Q: What is the target, and where on it does the binder sit? The target sequence is MMQHDGFSKWLGIEIIEIKEGYSKIKMKIRAEMVNGFGIIHGGIAFSLADSAFAFACNNRNVLSVALDTSINFIKPIHIGDELTAEAKELHNGKSTGLYHISISNQNNHEVAVFKGLCYRTDKKLIEK
and the starting nanobody is QVKLEESGGGLVQAGGSLRLSCAASERTSSNIFTAWFRQAPGAEREFVAVIMWINGNTYYADSVKGRFTISRDNAKVTVYLQMNNLKREDTAVYFCAVDFLFYMSSDENEYDYWGQGTQVTVSS

Co-folded model of the target and the binder:
Amino acid sequence: MMQHDGFSKWLGIEIIEIKEGYSKIKMKIRAEMVNGFGIIHGGIAFSLADSAFAFACNNRNVLSVALDTSINFIKPIHIGDELTAEAKELHNGKSTGLYHISISNQNNHEVAVFKGLCYRTDKKLIEK
Amino acid sequence: QVKLEESGGGLVQAGGSLRLSCAASERTSSNIFTAWFRQAPGAEREFVAVIMWINGNTYYADSVKGRFTISRDNAKVTVYLQMNNLKREDTAVYFCAVDFLFYMSSDENEYDYWGQGTQVTVSS
Repeated sequence: MMQHDGFSKWLGIEIIEIKEGYSKIKMKIRAEMVNGFGIIHGGIAFSLADSAFAFACNNRNVLSVALDTSINFIKPIHIGDELTAEAKELHNGKSTGLYHISISNQNNHEVAVFKGLCYRTDKKLIEK
Repeated sequence: QVKLEESGGGLVQAGGSLRLSCAASERTSSNIFTAWFRQAPGAEREFVAVIMWINGNTYYADSVKGRFTISRDNAKVTVYLQMNNLKREDTAVYFCAVDFLFYMSSDENEYDYWGQGTQVTVSS
């Protein structure tokens, strides 16, 4: 990836916890994250969930890449919201992994749910 | 833009110790991992160690495991590499590197932000 941290840096992602098959991250919704109609870009919530997914599926020292993702937007997201994404591994296979990501706001209301299926390559992330 | 400054290099006798420092100009959410790499004259740059800031998890190259310890000081925004029982083969320029990554990595091509390096020379 030629610029693999630039977009995540712009999002302002803050890591709360990462462990095997799990991640919990957060971000604050800023005014520049709205479209020309003043409506928050759905891609912002997607990108937060996708980041949590990437952290969760890549903490086993095997490079894992997204095969399929989907998101359902449940509740509105407003400027100033603090969103928390929590990724949990549902299934860990040799070639694939399945993850559920819940996004909640500062009032603990679920605003989106995300499902991610990854492919586990043969490439180790740390070569000894 | 984050700037990295390595220090602590020098000349040391085999069996000796040195501690390298990698000071960052600022801590940002983008500095998830800090890694050390080294490059001997005429050789490719090779991975030494990496640390994840949030939890302190570390990984080491097999050639340095048990002799080198990577650590961090959150207050000083500084990562250290304690090098013990140094061998002639450890002679190299040592570089620290940072990036926002979704995973820890020993691949130098994953890191975009590098220090200028500090020379470590181990005499026989």

A: The target is the acyl-coenzyme A thioesterase PaaI, an enzyme that cuts acyl groups from coenzyme A. The site combines helix residues (Ser8, Lys9, Ser51, Ala54, Phe55), a strand (Ile15 to Ile18) and loops, including His4, Asn58, Leu63 and the tail from Leu125 to Lys128. It is largely greasy, with polar and charged groups around it. The effects discussed here come from computer-predicted structures, judged at the modelled interface, not from measurements. Numbering runs sequentially along each chain.

Q: What does the starting nanobody place there?

A: In the model, its CDR3 does most of the work: Phe100 and Phe102 lie against the helices, while Tyr103, Met104 and Ser106 meet the loops and tail. Ile32 in CDR1 and Ile54 in CDR2 cover the target's Ile15. This is the first template.

Q: The first step changes four CDR3 residues: Leu101Phe, Phe102Ile, Asp107Phe and Asp112Ser. In which direction do they push binding?

A: Downward, by prediction, so the template stays. Before, Phe102 packs against Ser51, Ala54 and Phe55, Asp107 forms a salt bridge with Lys123, and Leu101 and Asp112 make only slight contact. The variant's pose is too uncertain to read new contacts. Phe107 cannot pair with Lys123's charge, which may contribute, but the four mutations are not separated.

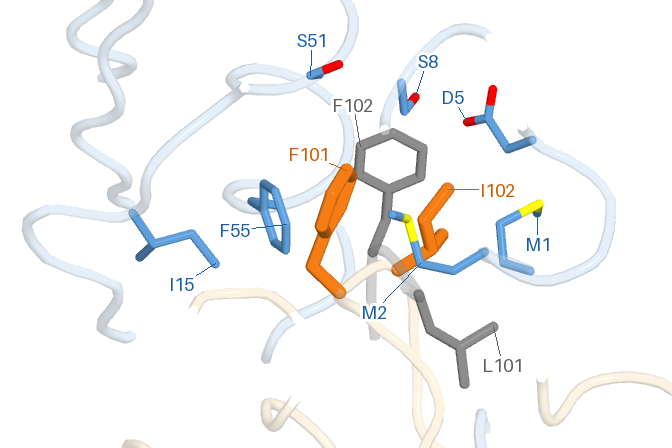
Close-up of Phe102Ile and Leu101Phe, with old side chains in gray, new ones in orange, and target residues Met1, Met2, Asp5, Ser8, Ile15, Ser51 and Phe55 in blue. In every panel, a dashed line is a polar contact in that particular model; the text counts only contacts that most of the models share.

Q: Next is Tyr111Asp alone, also in CDR3. What does it do to the strength of the complex?

A: It weakens it, according to the prediction, and the template is kept. Tyr111 only grazes the target's His4, and the model gives no reliable placement for Asp111. The swap replaces an aromatic ring with a negative charge, a likely factor, though so light a contact does not fully explain the loss.

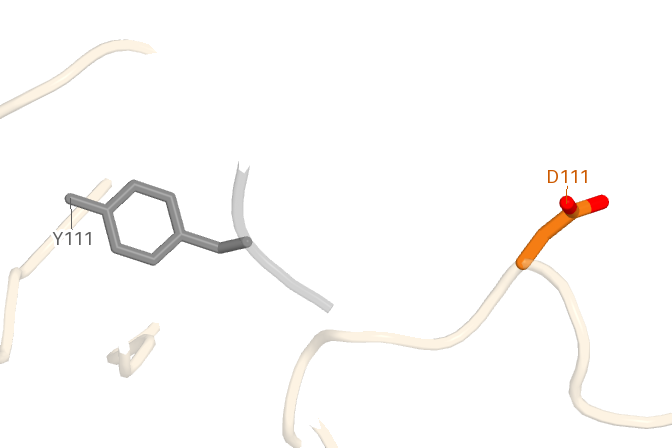
Close-up of Tyr111Asp, with the variant laid onto the earlier design's pose and no target residue near enough to be drawn.

Q: Can the Ile32Pro, Phe100Val, Ser105Arg and Tyr113Phe variant out-bind the template?

A: No, it is predicted to fall short, and the template stands. Ile32 in CDR1 covers Ile15; in CDR3, Phe100 sits on Ser8 and Phe55, Ser105 lightly meets Leu125 and Ile126, and Tyr113 lightly meets Lys9. None of the replacements has a dependable modelled position. Val100 offers less greasy surface than Phe100, a possible cause among four.

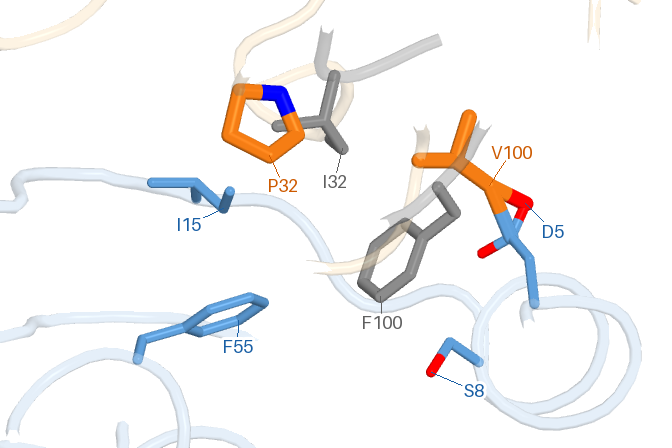
Close-up of Phe100Val and Ile32Pro near target residues Asp5, Ser8, Ile15 and Phe55.

Q: True or false: the Ile32Leu variant binds the target less tightly than the template does.

A: True, it is predicted to bind less tightly, so Ile32 remains. This CDR1 residue packs on Ile15, and the contacts of Leu32 cannot be read with confidence. Leucine is equally greasy and the same size but branches differently, so side-chain shape probably matters here.

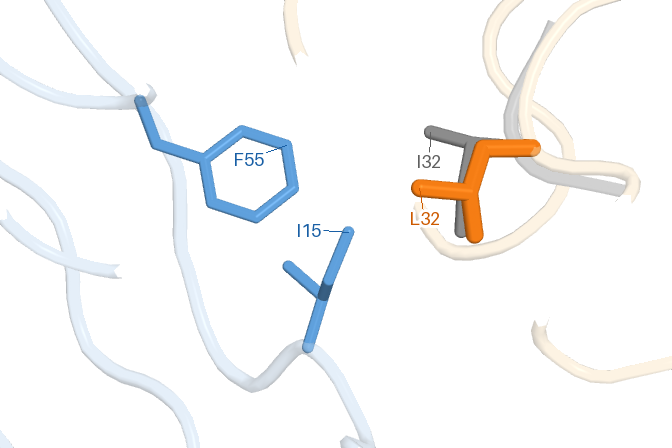
Close-up of Ile32Leu near target residues Ile15 and Phe55.

Q: In which direction does the set Ser30Asn, Met52Asn, Tyr59Phe and Phe100Leu push binding?

A: Downward in the prediction; the template is unchanged. Ser30 in CDR1 lightly meets Lys9. In CDR2, Met52 packs on Ile18 and Tyr59 on Ile126, while Phe100 in CDR3 covers Ser8 and Phe55. The new contacts are unresolved. Asn52 would set a polar group against greasy Ile18, which may hurt, but no single mutation can be blamed.

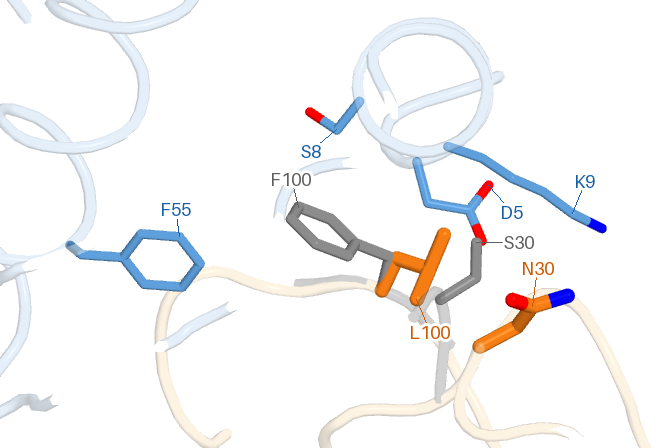
Close-up of Phe100Leu and Ser30Asn, laid onto the earlier design's pose, near target residues Asp5, Ser8, Lys9 and Phe55.

Q: What do Phe102Tyr, Ser105Met and Glu110His, all in CDR3, do together to the strength of the complex?

A: They weaken it, by prediction, and none is carried forward. Phe102 packs on Ser51, Ala54 and Phe55, Ser105 has a faint contact with Leu125 and Ile126, and Glu110 hydrogen-bonds to His4 through its backbone. The variant's arrangement is uncertain. These contacts do not show which mutation is responsible.

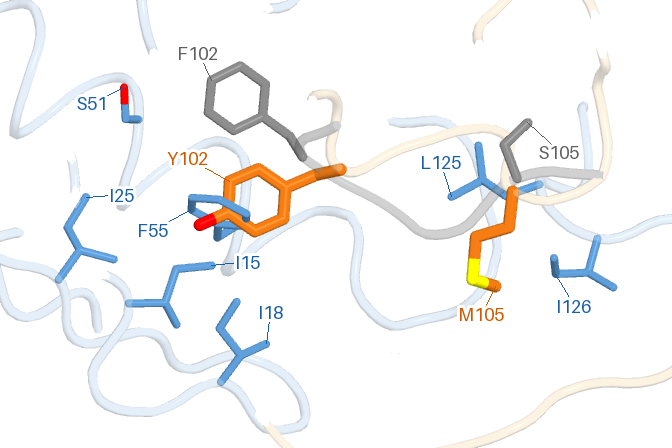
Close-up of Phe102Tyr and Ser105Met, laid onto the earlier design's pose, near target residues Ile15, Ile18, Ile25, Ser51, Phe55, Leu125 and Ile126.

Q: Can the Tyr59Asn, Leu101Phe, Phe102Val and Ser106Ile variant out-bind the template?

A: No, the prediction has it falling short, and the template holds. Tyr59 in CDR2 covers Ile126. In CDR3, Leu101 skims His4 and Phe55, Phe102 packs on the helix, and Ser106 bonds to the tail: backbone to backbone with Leu125, and from its side chain to the backbones of Leu125 and Glu127. No trustworthy new pose emerges. Ile106 cannot make those side-chain bonds, a plausible part of the loss.

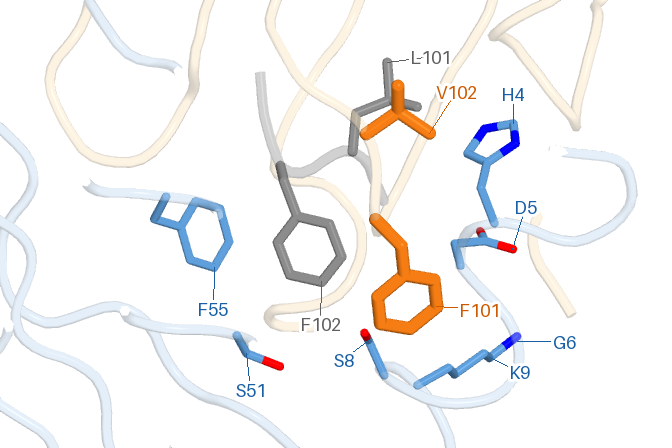
Close-up of Phe102Val and Leu101Phe, laid onto the earlier design's pose, near target residues His4, Asp5, Gly6, Ser8, Lys9, Ser51 and Phe55.

Q: True or false: the Met52Leu, Met104Ser and Ser106Thr variant binds less tightly than the template does.

A: True, it is expected to bind less tightly, and the template remains. Met52 in CDR2 packs on Ile18; in CDR3, Met104 packs on Ile126 beside the hydrogen-bonding Ser106. The replacements cannot be placed securely. Ser104 gives up greasy surface against Ile126, which may matter, though the three effects are entangled.

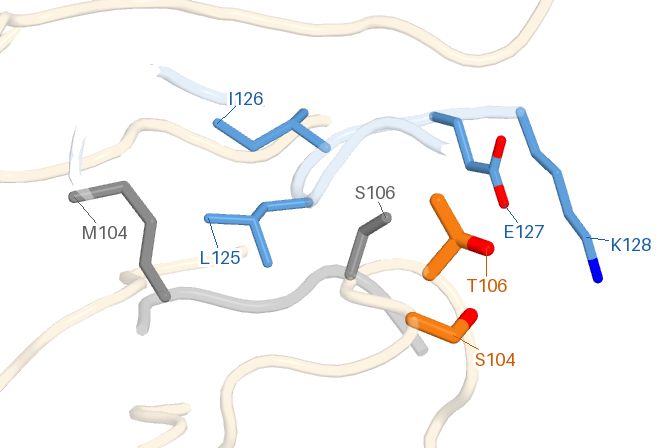
Close-up of Ser106Thr and Met104Ser near target residues Leu125, Ile126, Glu127 and Lys128.

Q: Now Phe102Tyr is made alone. In which direction does it push binding?

A: Upward, and by a large predicted margin, so Tyr102 enters the template. It keeps the packing on Ser51, Ala54 and Phe55, adds Met2, and gains hydrogen bonds to Ser8 and Ser51. Ile32 also reaches Phe55, while Asp99 loses its hydrogen bond to His4. The likely reason is that tyrosine keeps the ring and adds a hydroxyl suited to a site with two serines. The same mutation was in the weaker set with Ser105Met and Glu110His, so that loss probably involves its companions.

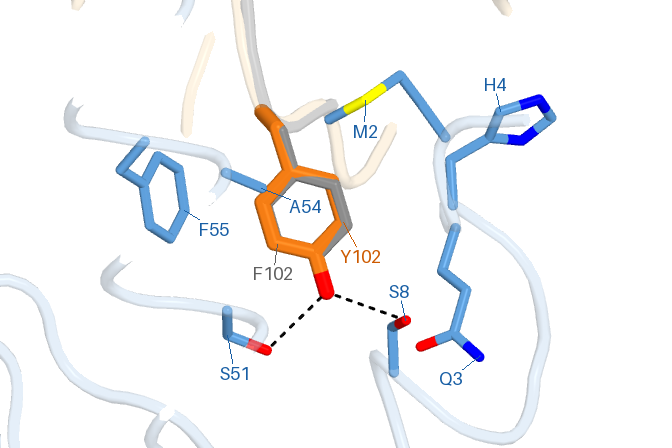
Close-up of Phe102Tyr near target residues Met2, Gln3, His4, Ser8, Ser51, Ala54 and Phe55.

Q: What do Ser29Glu, Asp99Gln and Tyr102Ala do to the strength of the complex?

A: They weaken it greatly, by prediction, and the template keeps Tyr102. Ser29 in CDR1 barely meets Lys9 and Ile13, Asp99 in CDR3 now forms a salt bridge with Lys9, and Tyr102 packs and hydrogen-bonds on the helices. The new contacts are not reliably modelled. Ala102 has neither ring nor hydroxyl, a probable contributor within the set.

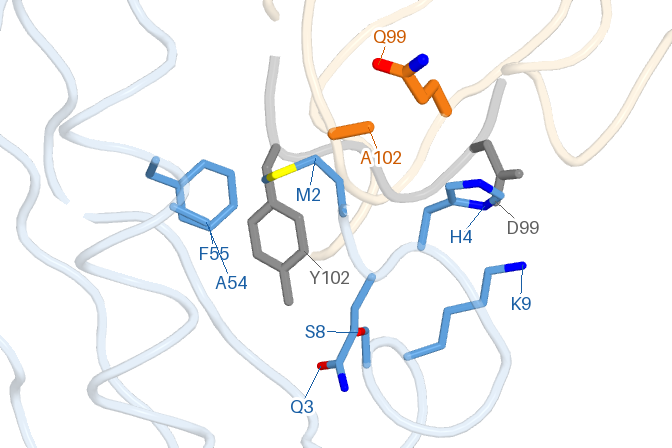
Close-up of Tyr102Ala and Asp99Gln, laid onto the earlier design's pose, near target residues Met2, Gln3, His4, Ser8, Lys9, Ala54 and Phe55.

Q: Can the Ile32Tyr, Tyr102Trp, Ser106Phe and Tyr113Gln variant out-bind the template?

A: No, it is predicted to fall far short, and nothing is carried forward. Ile32 covers Ile15 and Phe55, Tyr102 holds the helices, Ser106 bonds to the tail, and Tyr113 hydrogen-bonds to Lys9. Their replacements have no settled pose. Phe106 lacks the hydroxyl that serine uses to reach Glu127's backbone, one possible cause of several.

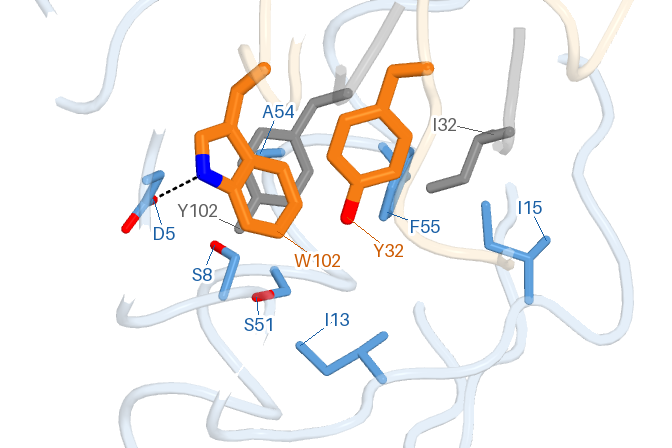
Close-up of Tyr102Trp and Ile32Tyr near target residues Asp5, Ser8, Ile13, Ile15, Ser51, Ala54 and Phe55.

Q: True or false: the Tyr59Val, Phe100Ile and Ser106Asp variant binds less tightly than the template does.

A: True, and the predicted drop is large; the template stays. Tyr59 packs on Ile126, Phe100 on Ser8, Lys9, Ile13 and Phe55, and Ser106 bonds to the tail. The variant's contacts are unclear. Asp106 would bring a negative charge near Glu127, which may be unfavorable, but the mutations are not isolated.

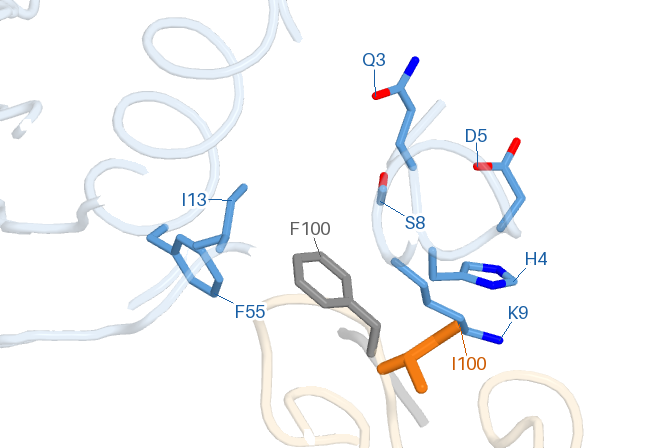
Close-up of Phe100Ile, laid onto the earlier design's pose, near target residues Gln3, His4, Asp5, Ser8, Lys9, Ile13 and Phe55.

Q: In which direction do the CDR3 mutations Phe100Ser, Tyr102His, Tyr103Gln and Ser105Val push binding?

A: Sharply downward, by prediction, leaving the template as it is. Phe100 and Tyr102 cover the helix side, Tyr103 packs on Asn58, Leu63 and Leu125, and Ser105 is peripheral. The model cannot settle the new contacts. Ser100 and Gln103 replace aromatic rings with smaller or non-aromatic polar groups, a likely but unseparated cost.

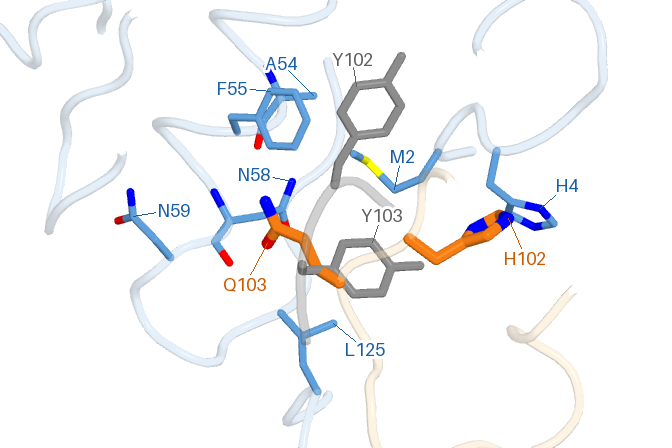
Close-up of Tyr103Gln and Tyr102His, laid onto the earlier design's pose, near target residues Met2, His4, Ala54, Phe55, Asn58, Asn59 and Leu125.

Q: What does Phe100Trp alone do to the strength of the complex?

A: It weakens it, by prediction, so Phe100 stays. Here the new contacts are readable: Trp100 still packs on Ser8, Ile13 and Phe55 but loses Lys9. Nearby, Ile32 no longer reaches Phe55 and Asp99 loses its salt bridge with Lys9. The larger ring system may disturb its neighbors.

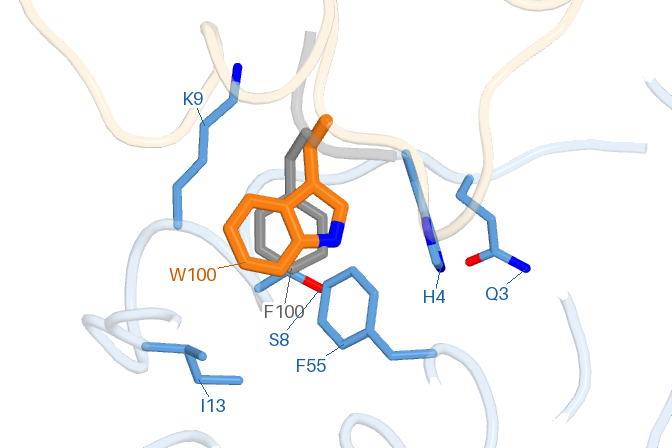
Close-up of Phe100Trp near target residues Gln3, His4, Ser8, Lys9, Ile13 and Phe55.

Q: Can the Asp99Leu, Leu101Gly, Asn109Thr and Glu110Lys variant, changed only in CDR3, out-bind the template?

A: Yes, it is predicted to, and all four mutations join the template. The contacts do not explain why. Leu99 gives up the salt bridge with Lys9, Gly101 only brushes His4 and Phe55, and positions 109 and 110 have no lasting contact before or after. Elsewhere, Ile54 gains Ile18 while Phe100 loses Phe55. The credit belongs to the set.

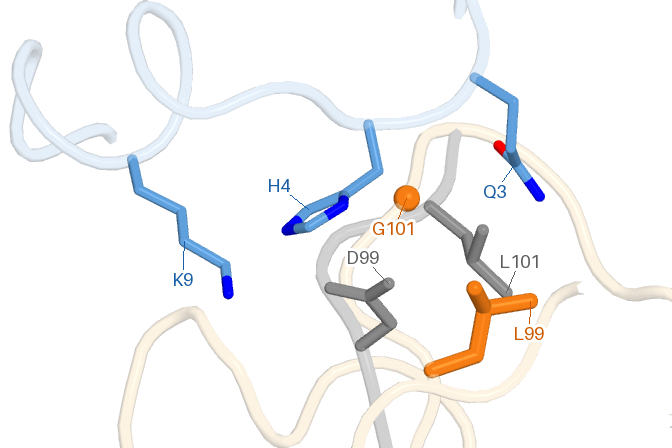
Close-up of Leu101Gly and Asp99Leu near target residues Gln3, His4 and Lys9.

Q: True or false: the Ser106Thr variant binds less tightly than the template does.

A: True, with a large predicted loss, so Ser106 is retained. Serine's backbone bond to Leu125, side-chain bond to Glu127's backbone and packing on Ile126 all vanish. Phe47 also leaves Ile126, Ile54 leaves Ile16, and Asn55 loses its bond to Ile18's backbone; Tyr59 gains only Glu127. Threonine keeps the hydroxyl, so its extra methyl group is probably too bulky here.

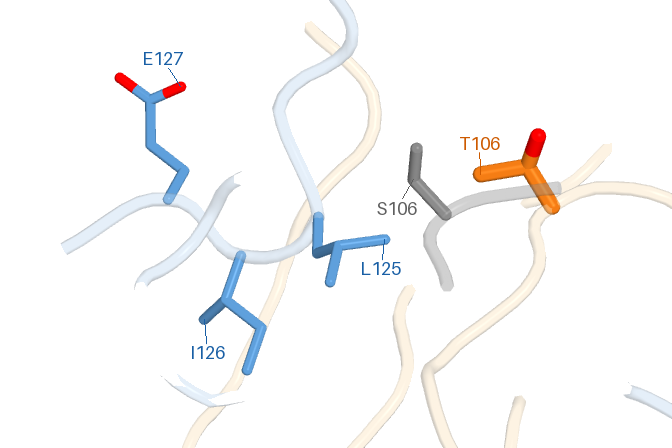
Close-up of Ser106Thr near target residues Leu125, Ile126 and Glu127.

Q: In which direction do the CDR1 mutations Thr28Ser, Asn31Leu and Phe33Tyr push binding?

A: Upward, by prediction, and all three enter the template. None of these positions has a steady target contact before or after, so the contacts leave the gain unexplained, and it cannot be assigned to any one of them.

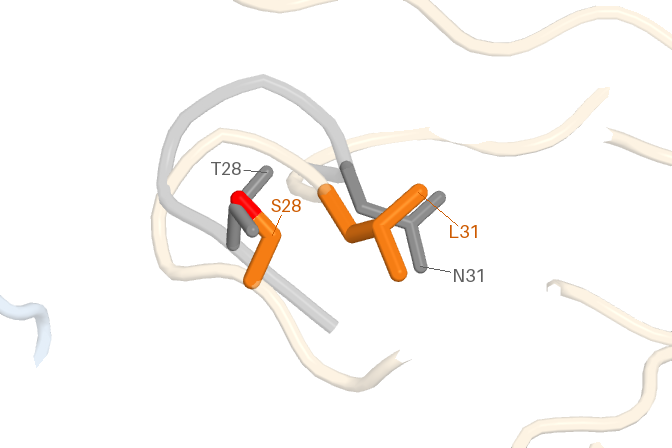
Close-up of Thr28Ser and Asn31Leu, with no target residue near enough to be drawn.

Q: Which design is best overall?

A: It is the template after that CDR1 step, predicted to bind far better than the start. It carries Thr28Ser, Asn31Leu, Phe33Tyr, Asp99Leu, Leu101Gly, Phe102Tyr, Asn109Thr and Glu110Lys: QVKLEESGGGLVQAGGSLRLSCAASERSSSLIYTAWFRQAPGAEREFVAVIMWINGNTYYADSVKGRFTISRDNAKVTVYLQMNNLKREDTAVYFCAVLFGYYMSSDETKYDYWGQGTQVTVSS

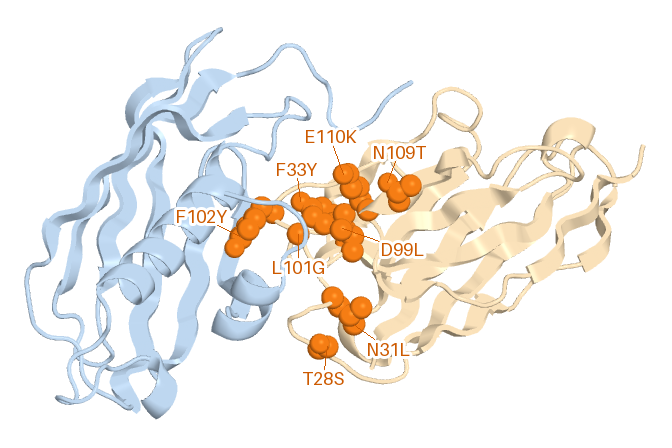
The whole final complex, with the target in pale blue, the binder in pale orange, and side chains that differ from the start as orange spheres.

Q: What does this target want from a binder?

A: The predictions favor an aromatic ring with a hydroxyl at position 102, where Tyr packs on Ala54 and Phe55 and hydrogen-bonds to Ser8 and Ser51. Phe is weaker there; Ile, Val, Ala, Trp and His appear only in losing sets, so their own effects are uncertain.

At 106, they favor a small residue with a hydroxyl: Ser bonds to the tail, and even Thr alone costs a great deal. At 100, Phe is preferred over the larger Trp, while smaller replacements are tested only in groups. At 32, Ile is preferred over Leu against Ile15 and Phe55. Tyr111 is best not exchanged for Asp, despite its slight contact.

Greasy or aromatic side chains also seem to suit positions 52, 54, 59, 103 and 104, facing the Ile15 to Ile18 strand, Leu63 and the tail. That rests mainly on modelled contacts, because changes at 52, 59, 103 and 104 come only in groups and 54 is never changed. The salt bridge from Asp99 to Lys9 appears dispensable, at least alongside the other three CDR3 mutations. The main things to avoid are extra bulk at 106 and the loss of Tyr102's ring or hydroxyl.